The target is an isochorismatase-like domain-containing protein from Bdellovibrionales. The site considered here is a surface of loops and helical segments bordered by strands.

Target sequence: MNQGTALMIVDAQVNMFDPKRPVFEAEHLLERLKKLLSLARASGTQVVFVQNSGTAGEPDEPRTPGWLIHPELEIIVGDLIIQKTECNVYAENDLEKRLKQMGIKKLIIAGLQSEYCVVTNCEKSLEAGFEVILVSDAHSTYDSTTQKAPEIIASINAKLRDKVDLWRVDDVAI

Starting binder, a 65-residue minibinder: MSDAGLSEEEIRRTLRPAVADFSEEEQERLIEAGVDAVQSGWFTLEQAIAILRQLRRFAAEEAAQ

In silico complex, binder last:
């Protein structure tokens, strides 16, 4: 079992994969997240799903279809599901303490959105004392008013390259 | 996407038991969303049922508190 590493999948919720308004390369992202999950299952790596809760009427309003973790990311007994209402996954719970009590030293981070919850939780996990691997091809976002999503994704990888280890999904060894 | 050819009526009949505990307005909204998701190929019928069953389970757990 891989006792010192956890896989954190951030906000991979149904609403982000809606074909009417998908994140950039949503189908490829989902395949890469599934591959990461499969690697974690085979190695006994702890999985943490992070689930954001929006307010009434938002696509991620609790207990609506869009709020659910994507069904292809099949959750099993032993996975941690951390619900949050702000980007910082550690703000509203005891996750940091729980992970440290499990002996976790390293986090592999993937998910959504690159410039919001993904970058924030890379930074907050470093502040909490974890080693961080960002899976550089397993996070995504939407176009902004000024940048296309691929440019945003590349800028987040560039911003973090001197703070975290950047691995592509195919190079992840666990 | 084997389920994209299913009729709206077939999909509605199959989804209806999974939403029976919701209000009539919510049932129609959830069934309509499920029909759209299945016919567009977003989810298989089995996946749509699983999503609705999960929502029903959360609603039941919340009511029991």
């Amino acid at each position: 079992m891989n006792q010192g590493t956890a896989l954190m999948i951030v906000d991979a919720q149904v609403n982000m994969f809606d074909p009417k308004r998908p994140v950039f390369e949503a189908e490829h992202l989902l395949e890469r997240l599934k591959k990461l999950l499969s690697l974690a299952r085979a190695s006994g790596t702890q999985v943490v799903f992070v689930q954001n809760s929006g307010t009434a009427g938002e696509p991620d309003e609790p207990r609506t279809p869009g709020w659910l973790i994507h069904p292809e990311l099949e959750i099993i007994v032993g996975d941690l599901i951390i619900q949050k209402t702000e980007c910082n996954v550690y703000a509203e719970n005891d996750l940091e303490k729980r992970l440290k009590q499990m002996g976790i030293k390293k986090l592999i981070i993937a998910g959504l959105q690159s410039e919001y919850c993904v970058v924030t939780n890379c930074e907050k996990s470093l502040e909490a004392g974890f080693e961080v691997i960002l899976v550089s091809d397993a996070h995504s976002t939407y176009d902004s008013t000024t940048q296309k999503a691929p440019e945003i994704i590349a800028s987040i990888n560039a911003k973090l390259r001197d703070k975290v280890d950047l691995w592509r999904v195919d190079d992840v060894a666990i | 996407m084997s389920d994209a050819g299913l009729s709206e009526e077939e999909i509605r009949r199959t989804l209806r038991p999974a939403v029976a505990d919701f209000s009539e307005e919510e049932q129609e909204r959830l069934i309509e969303a499920g029909v759209d998701a299945v016919q567009s190929g977003w989810f298989t019928l089995e996946q749509a049922i699983a999503i609705l069953r999960q929502l029903r389970r959360f609603a039941a757990e919340e009511a029991a508190q």

On the target, the site takes in V14, F17, P65 and W67 in helices, Q51, I81 and Q83 in strands, and the loop residues D18 to K20, E61 to T64, L68 and P71. All structures are computed, and each effect comes from comparing predicted interfaces, not from measurement. Each variant is made from, and compared with, the best design so far, called the working design.

## Variant 1: W42F/F58I

Predicted binding after W42F/F58I is worse than that of the starting design. Both changes shrink an aromatic side chain, one in a binder loop and one in helix 3. Neither the start nor the variant docks reliably, so contacts cannot explain the difference.

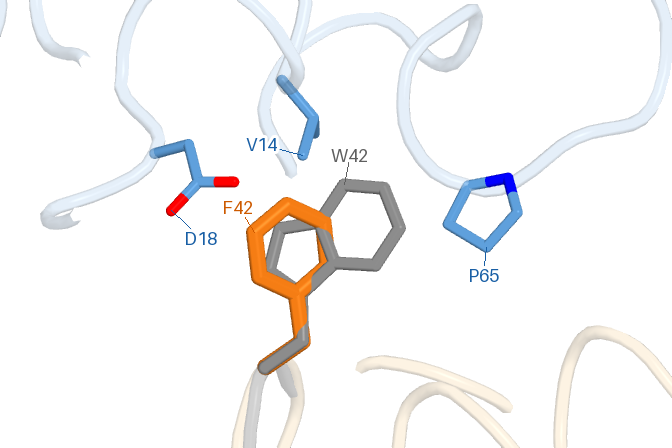
W42F near target V14, D18 and P65, with the old binder laid onto the new pose; close-ups show the old side chain in gray, the new in orange and target residues in blue. Each close-up shows one of several predicted models, with close polar atoms joined by dashes; a bond that most other predictions lack is treated as absent in the text.

## Variant 2: M1R/W42F/F43L

Evaluating M1R/W42F/F43L suggests poorer binding to the target. The binder gains a positive charge at its N-terminus and loses bulk at two adjacent loop positions. Its placement remains uncertain, and no single change can be blamed.

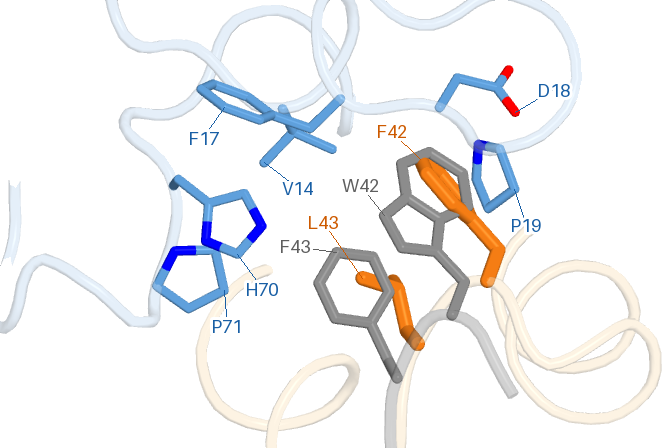
W42F and F43L with target V14, F17, D18, P19, H70 and P71.

## Variant 3: W42R/F58E

Under W42R/F58E, predicted affinity for the target goes down. Charged side chains replace aromatic ones in the binder's loop and helix 3. Such groups are costly to bury, but without a dependable model of the complex that explanation cannot be checked.

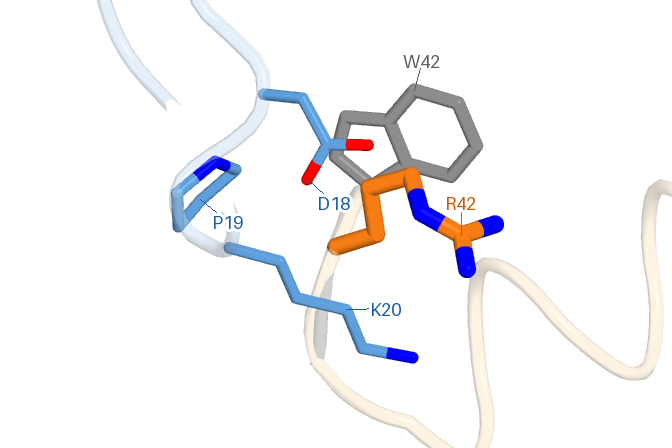
W42R near target D18, P19 and K20, with the old binder laid onto the new pose.

## Variant 4: F22V/F43L/F58I

The model indicates that F22V/F43L/F58I weakens the interface with the target. Phenylalanines in two binder loops and helix 3 give way to smaller aliphatic residues. Again no clear binding mode emerges, and the starting sequence remains the working design.

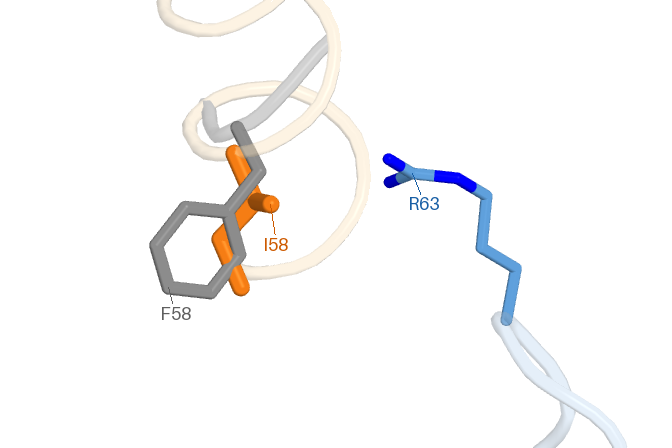
F58I near target R63, with the old binder laid onto the new pose.

## Variant 5: L30N/I51L

Consider L30N/I51L, which is predicted to improve binding greatly. The binder now takes up a well-defined position. Its N30, in helix 2, hydrogen bonds to the backbone of target R63 and rests against P65, while its L51, in helix 3, lies against target P65, L68 and P71.

An amide can satisfy an exposed backbone group as leucine cannot, and leucine at 51 may fit the nonpolar patch better than β-branched isoleucine. The variant does not separate these effects. Both changes are carried forward.

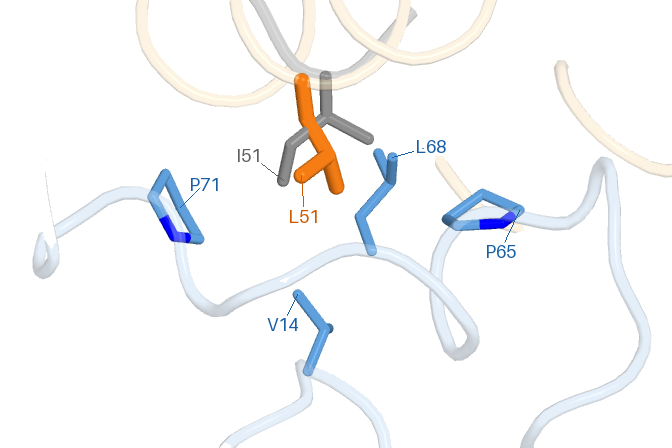
I51L with target V14, P65, L68 and P71.

## Variant 6: A37F

Computed binding after A37F is far better than that of the working design. The alanine in binder helix 2 makes no lasting contact, whereas phenylalanine reaches target P65. Aromatic rings stack well on proline, which probably accounts for the gain, even though binder F43 loses contact with target V14. The working design becomes L30N/A37F/I51L.

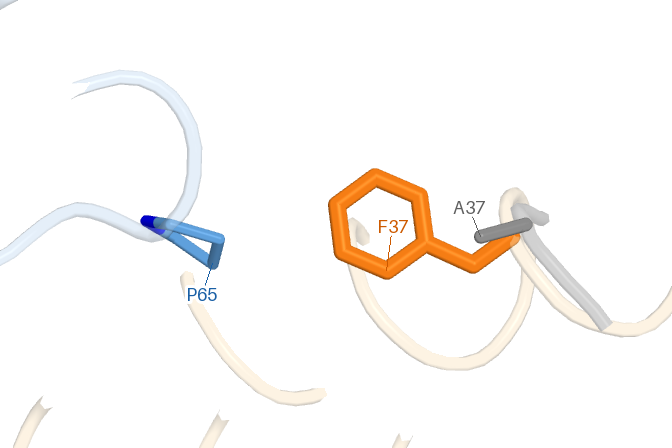
A37F with target P65.

## Variant 7: F22D

Modelling F22D suggests much poorer binding to the target. F22, in a binder loop, lies against target R63; with aspartate there, the binder no longer docks reliably. Although aspartate could in principle pair with arginine, this position appears to need the broad face of a ring more than an opposite charge.

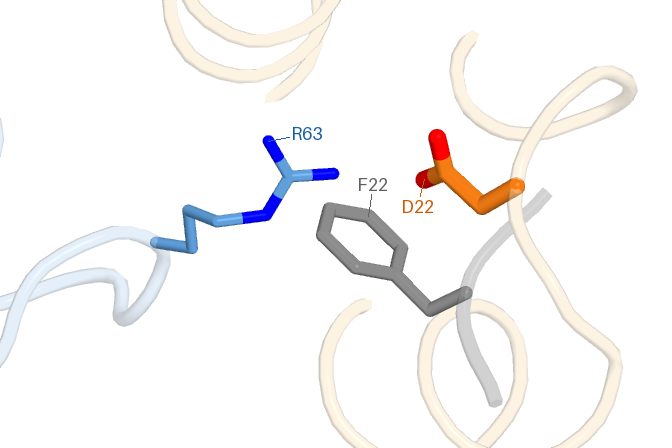
F22D with target R63.

## Variant 8: F58Y/A59Q

Under F58Y/A59Q, expected affinity falls. Binder F58 sits among target Q51, W67, L68, I75 and I81, and tyrosine retains only W67 and L68. Next to it in helix 3, glutamine touches target R63 just as alanine does. The tyrosine hydroxyl may suit this largely nonpolar pocket poorly, though the changes are not tested apart.

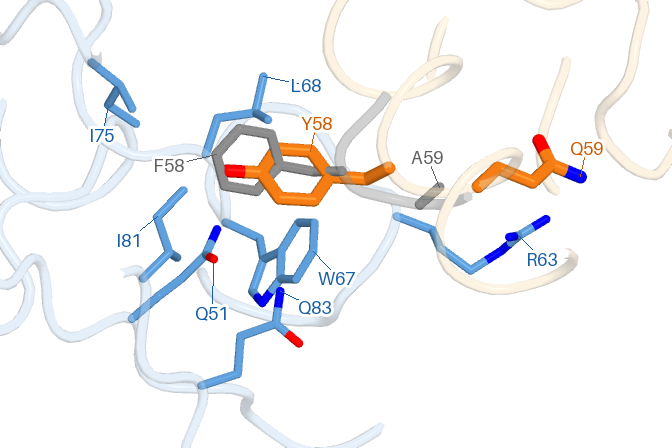
F58Y and A59Q with target Q51, R63, W67, L68, I75, I81 and Q83.

## Variant 9: F22D/F37V/W42F

According to the model, F22D/F37V/W42F weakens the interface severely. In the working design, binder F22 meets target R63, F37 meets P65, and W42 covers V14, F17, D18 and P19. The variant has no settled position. F22D has that effect by itself, so little can be inferred about the other changes.

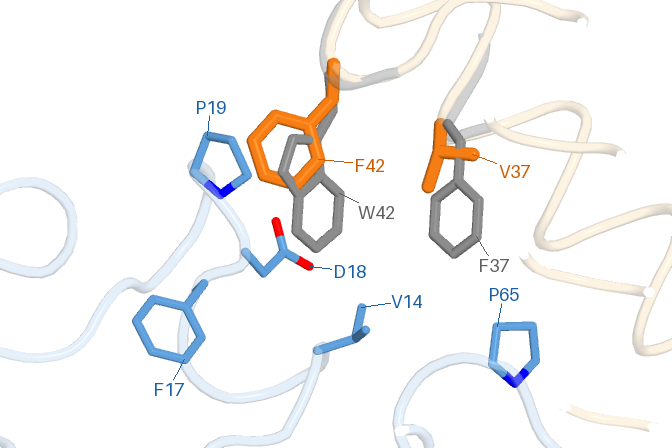
W42F and F37V with target V14, F17, D18, P19 and P65, the variant laid onto the earlier design's pose.

## Variant 10: F22L/D36E/F37A

Consider F22L/D36E/F37A, which is expected to worsen binding greatly. Binder L22 fails to hold target R63, and A37 falls short of P65. In helix 2, E36 preserves the salt bridge that D36 makes with target K20. Binder L55 also slips off target T64 and P65, and new contacts from binder F43 and L51 do not compensate. Losing the rings is the likely cause, since F37A undoes the gain of variant 6.

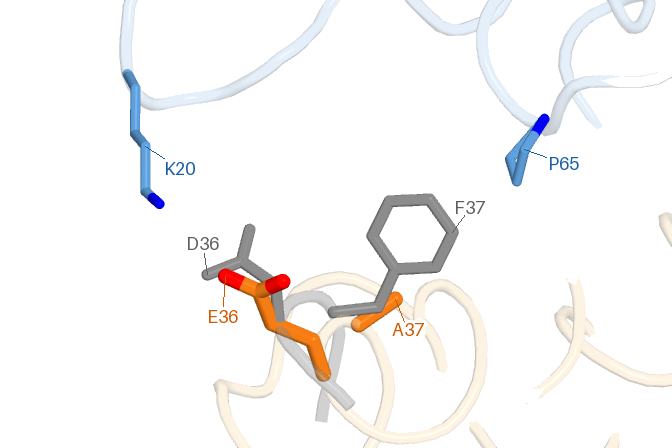
D36E and F37A with target K20 and P65.

## Variant 11: N30V

Predicted binding after N30V is far worse than that of the working design. Valine cannot make the hydrogen bond from binder N30 to the backbone of target R63. The binder shifts: its F43 gains target V14, H70 and P71, while its F22 leaves R63 and its R29 leaves E61 and T64. The hydrogen bond thus appears to hold the binder in register along this target loop.

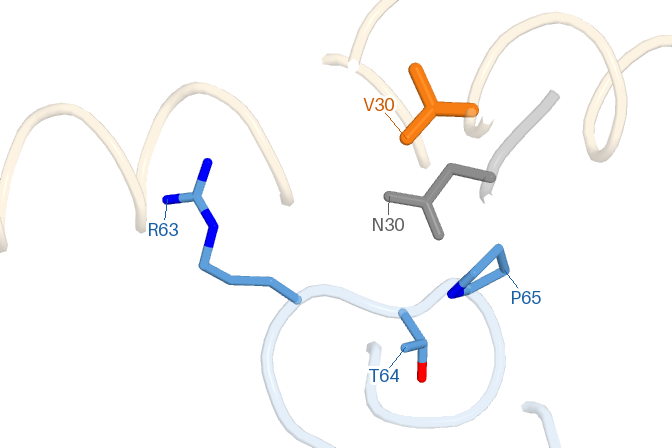
N30V with target R63, T64 and P65.

## Variant 12: F37Y/L55Q

Evaluating F37Y/L55Q suggests much poorer binding. Binder Y37 keeps target P65 and adds V14. In helix 3, L55 spans target R63, T64, P65, W67 and L68; glutamine hydrogen bonds to the backbone of R63 and T64 and still touches L68, but gives up P65 and W67. The new hydrogen bonds probably fail to repay the lost nonpolar burial, although a cost from Y37 is not excluded.

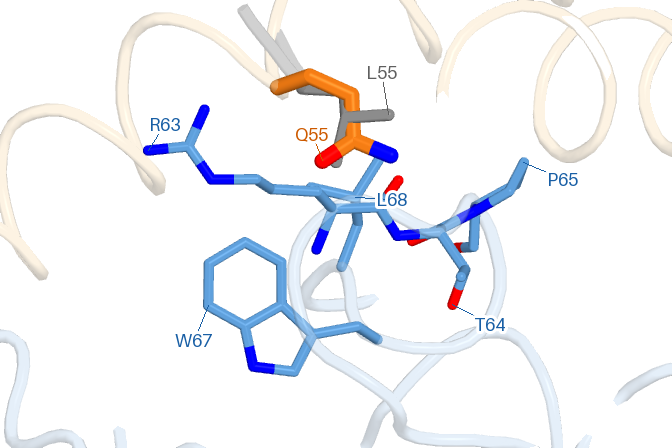
L55Q with target R63, T64, P65, W67 and L68.

## Variant 13: R29A/F58W

Under R29A/F58W, computed affinity drops. Truncating R29 in binder helix 2 removes a salt bridge with target E61 and contact with T64. Binder W58 keeps target W67 and I81 and reaches Q83, but loses Q51, L68 and I75, as if the larger ring sits differently in the pocket. Either change could be responsible.

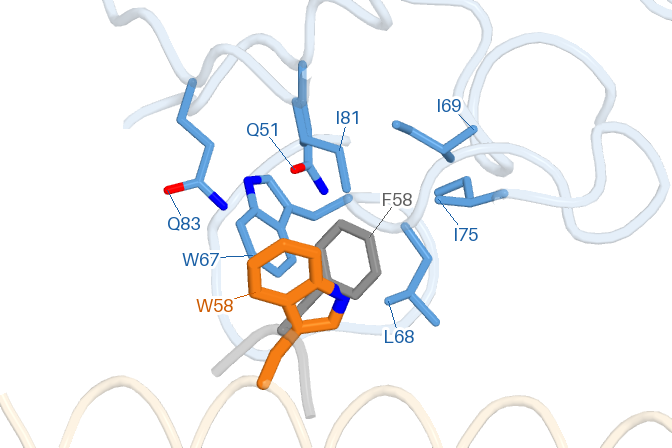
F58W with target Q51, W67, L68, I69, I75, I81 and Q83.

## Variant 14: E26D/W42F/A59V

In the model, E26D/W42F/A59V weakens the interface. E26 in binder helix 2 forms a salt bridge with target R63, which the shorter aspartate does not maintain, and binder F22 also loses R63. Binder F42 and V59 keep the contacts of the residues they replace. This points to E26D, without isolating it.

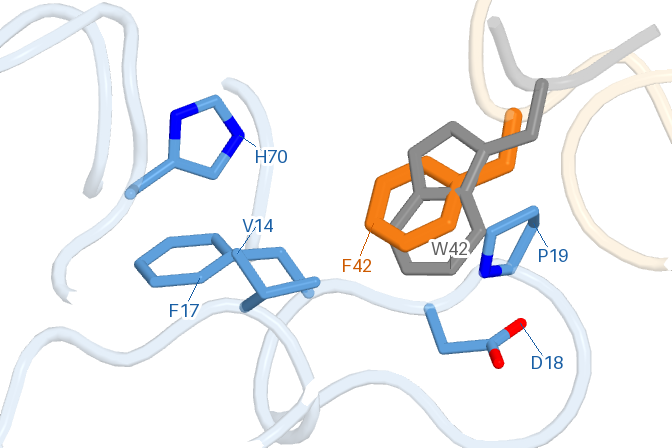
W42F with target V14, F17, D18, P19 and H70.

## Variant 15: A33G/L51I/F58I

Consider A33G/L51I/F58I, which is predicted to worsen binding sharply. In the working design, binder A33 touches target P65, L51 touches P71, and F58 occupies the pocket beside W67. The variant cannot be placed with confidence. Glycine may loosen helix 2 and the isoleucines may fit poorly along helix 3, but their separate costs are unknown.

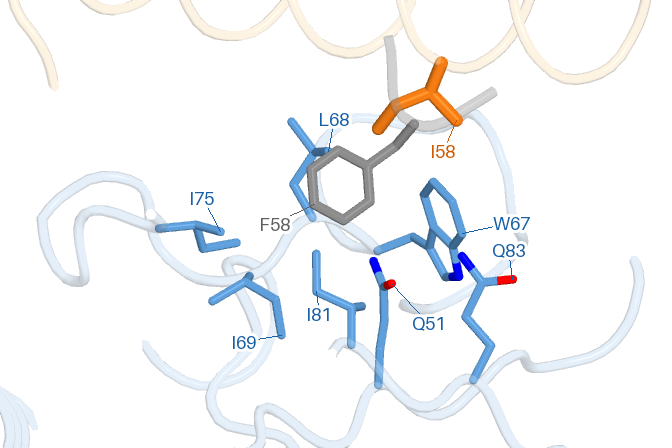
F58I with target Q51, W67, L68, I69, I75, I81 and Q83.

## Variant 16: W42F

Modelled binding after W42F alone is on par with that of the working design. Phenylalanine in the binder loop covers the same target residues as tryptophan (V14, F17, D18 and P19), and binder F37 and F43 both gain V14. A single ring seems sufficient here. The change is not adopted at this step.

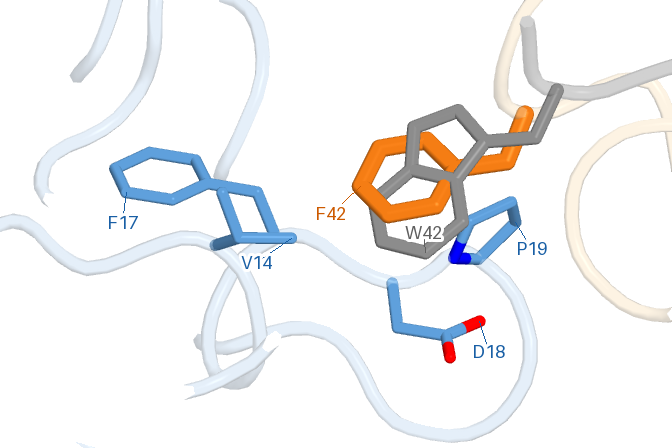
W42F with target V14, F17, D18 and P19.

## Variant 17: N30L/A50S/A59I

Modelling N30L/A50S/A59I suggests poorer binding. Binder S50, in helix 3, only grazes target P71, and I59 retains contact with R63. Leucine at 30 forfeits the backbone hydrogen bond, and the binder shifts, breaking the salt bridges from its E26 to target R63 and its R29 to target E61. The resemblance to variant 11 implicates the loss of asparagine.

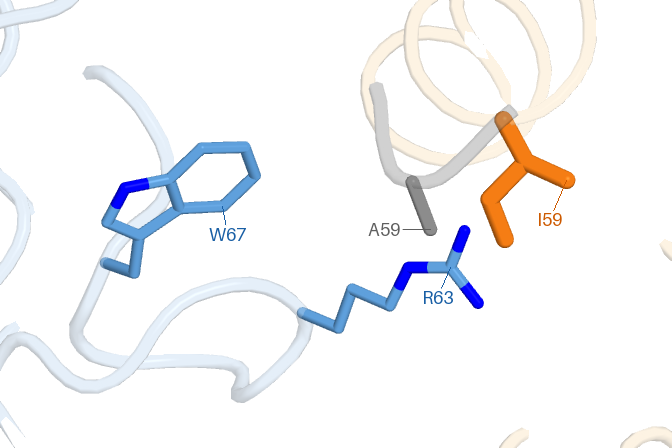
A59I with target R63 and W67.

## Variant 18: W42F/Q47G/A59V

Under W42F/Q47G/A59V, predicted affinity goes up. Binder F42 still covers target V14, F17, D18 and P19, V59 still touches R63, and position 47 in helix 3 makes no lasting contact as either residue. Elsewhere, binder N30 gains target P65, binder D36 lies against K20 but also near the like-charged D18, and binder F58 loses I75.

These contacts do not clearly explain the gain. W42F alone is neutral, so Q47G, A59V or the combination presumably matters. All three are carried forward.

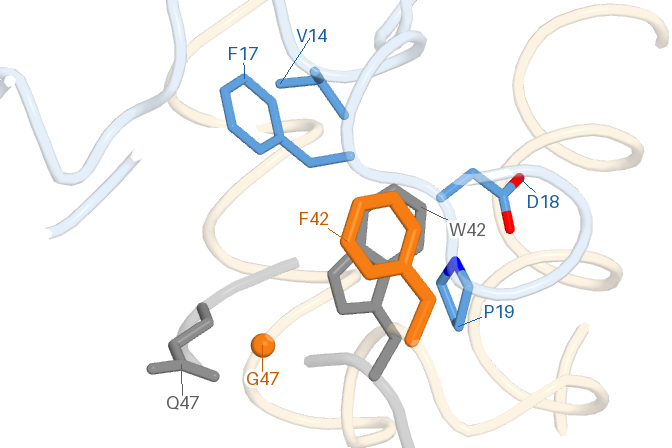
W42F and Q47G with target V14, F17, D18 and P19.

## Variant 19: E26D/F58I

The model indicates that E26D/F58I weakens the interface relative to the new working design. As in variant 14, binder D26 loses the salt bridge and F22 parts from target R63. Binder I58 keeps only target W67, giving up Q51, L68 and I81, and binder Q54 loses L68. Both new side chains seem too short for their partners, and neither is retained.

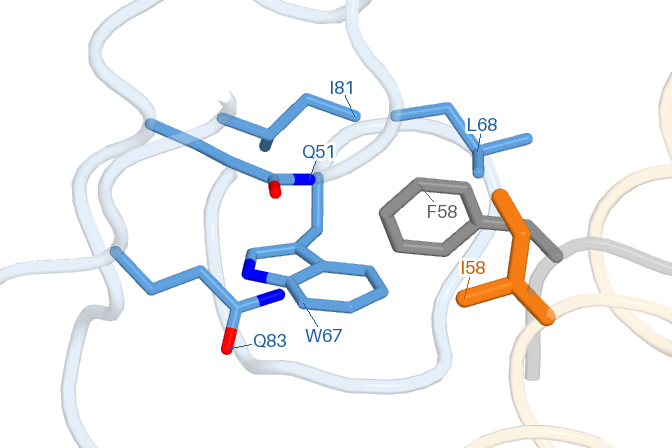
F58I with target Q51, W67, L68, I81 and Q83.

## Final design and what the site favors

The best design is variant 18, which carries L30N/A37F/W42F/Q47G/I51L/A59V. It has a confidently modelled interface and is predicted to bind far better than the start.

Final sequence: MSDAGLSEEEIRRTLRPAVADFSEEEQERNIEAGVDFVQSGFFTLEGAIALLRQLRRFVAEEAAQ

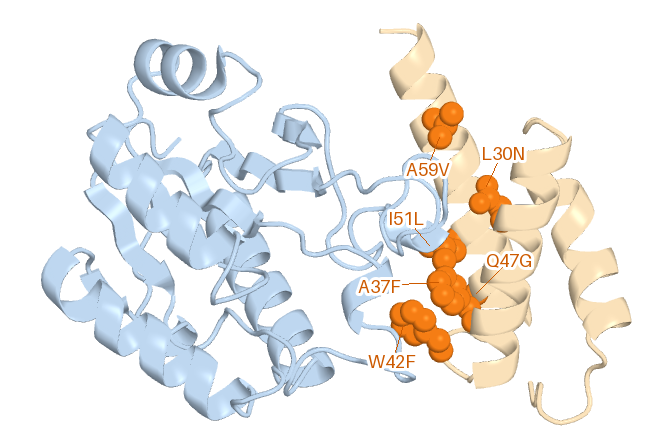
The final complex, with the target in pale blue, the binder in pale orange and side chains that differ from the start as orange spheres.

The predictions favor a binder that grips the target from E61 to L68. Single changes give the firmest evidence, supporting asparagine at binder position 30 to hydrogen bond with the backbone of target R63, phenylalanine at 22 against that arginine, and phenylalanine at 37 over target P65. Either tryptophan or phenylalanine serves at 42, over target V14 and F17 to P19.

Combined changes suggest, less firmly, leucine at binder positions 51 and 55 for the nonpolar surface around target P65 and L68, and phenylalanine at 58 between target W67 and I81. They also favor long charged side chains, with binder E26 reaching target R63 and binder R29 reaching target E61. Either acid at binder 36 pairs with target K20.

The changes to avoid, on these predictions, are an aliphatic residue at binder position 30, removal of the rings at 22 or 37 and, more tentatively, a shorter acid at 26, glutamine at 55, or any of the tested replacements for F58.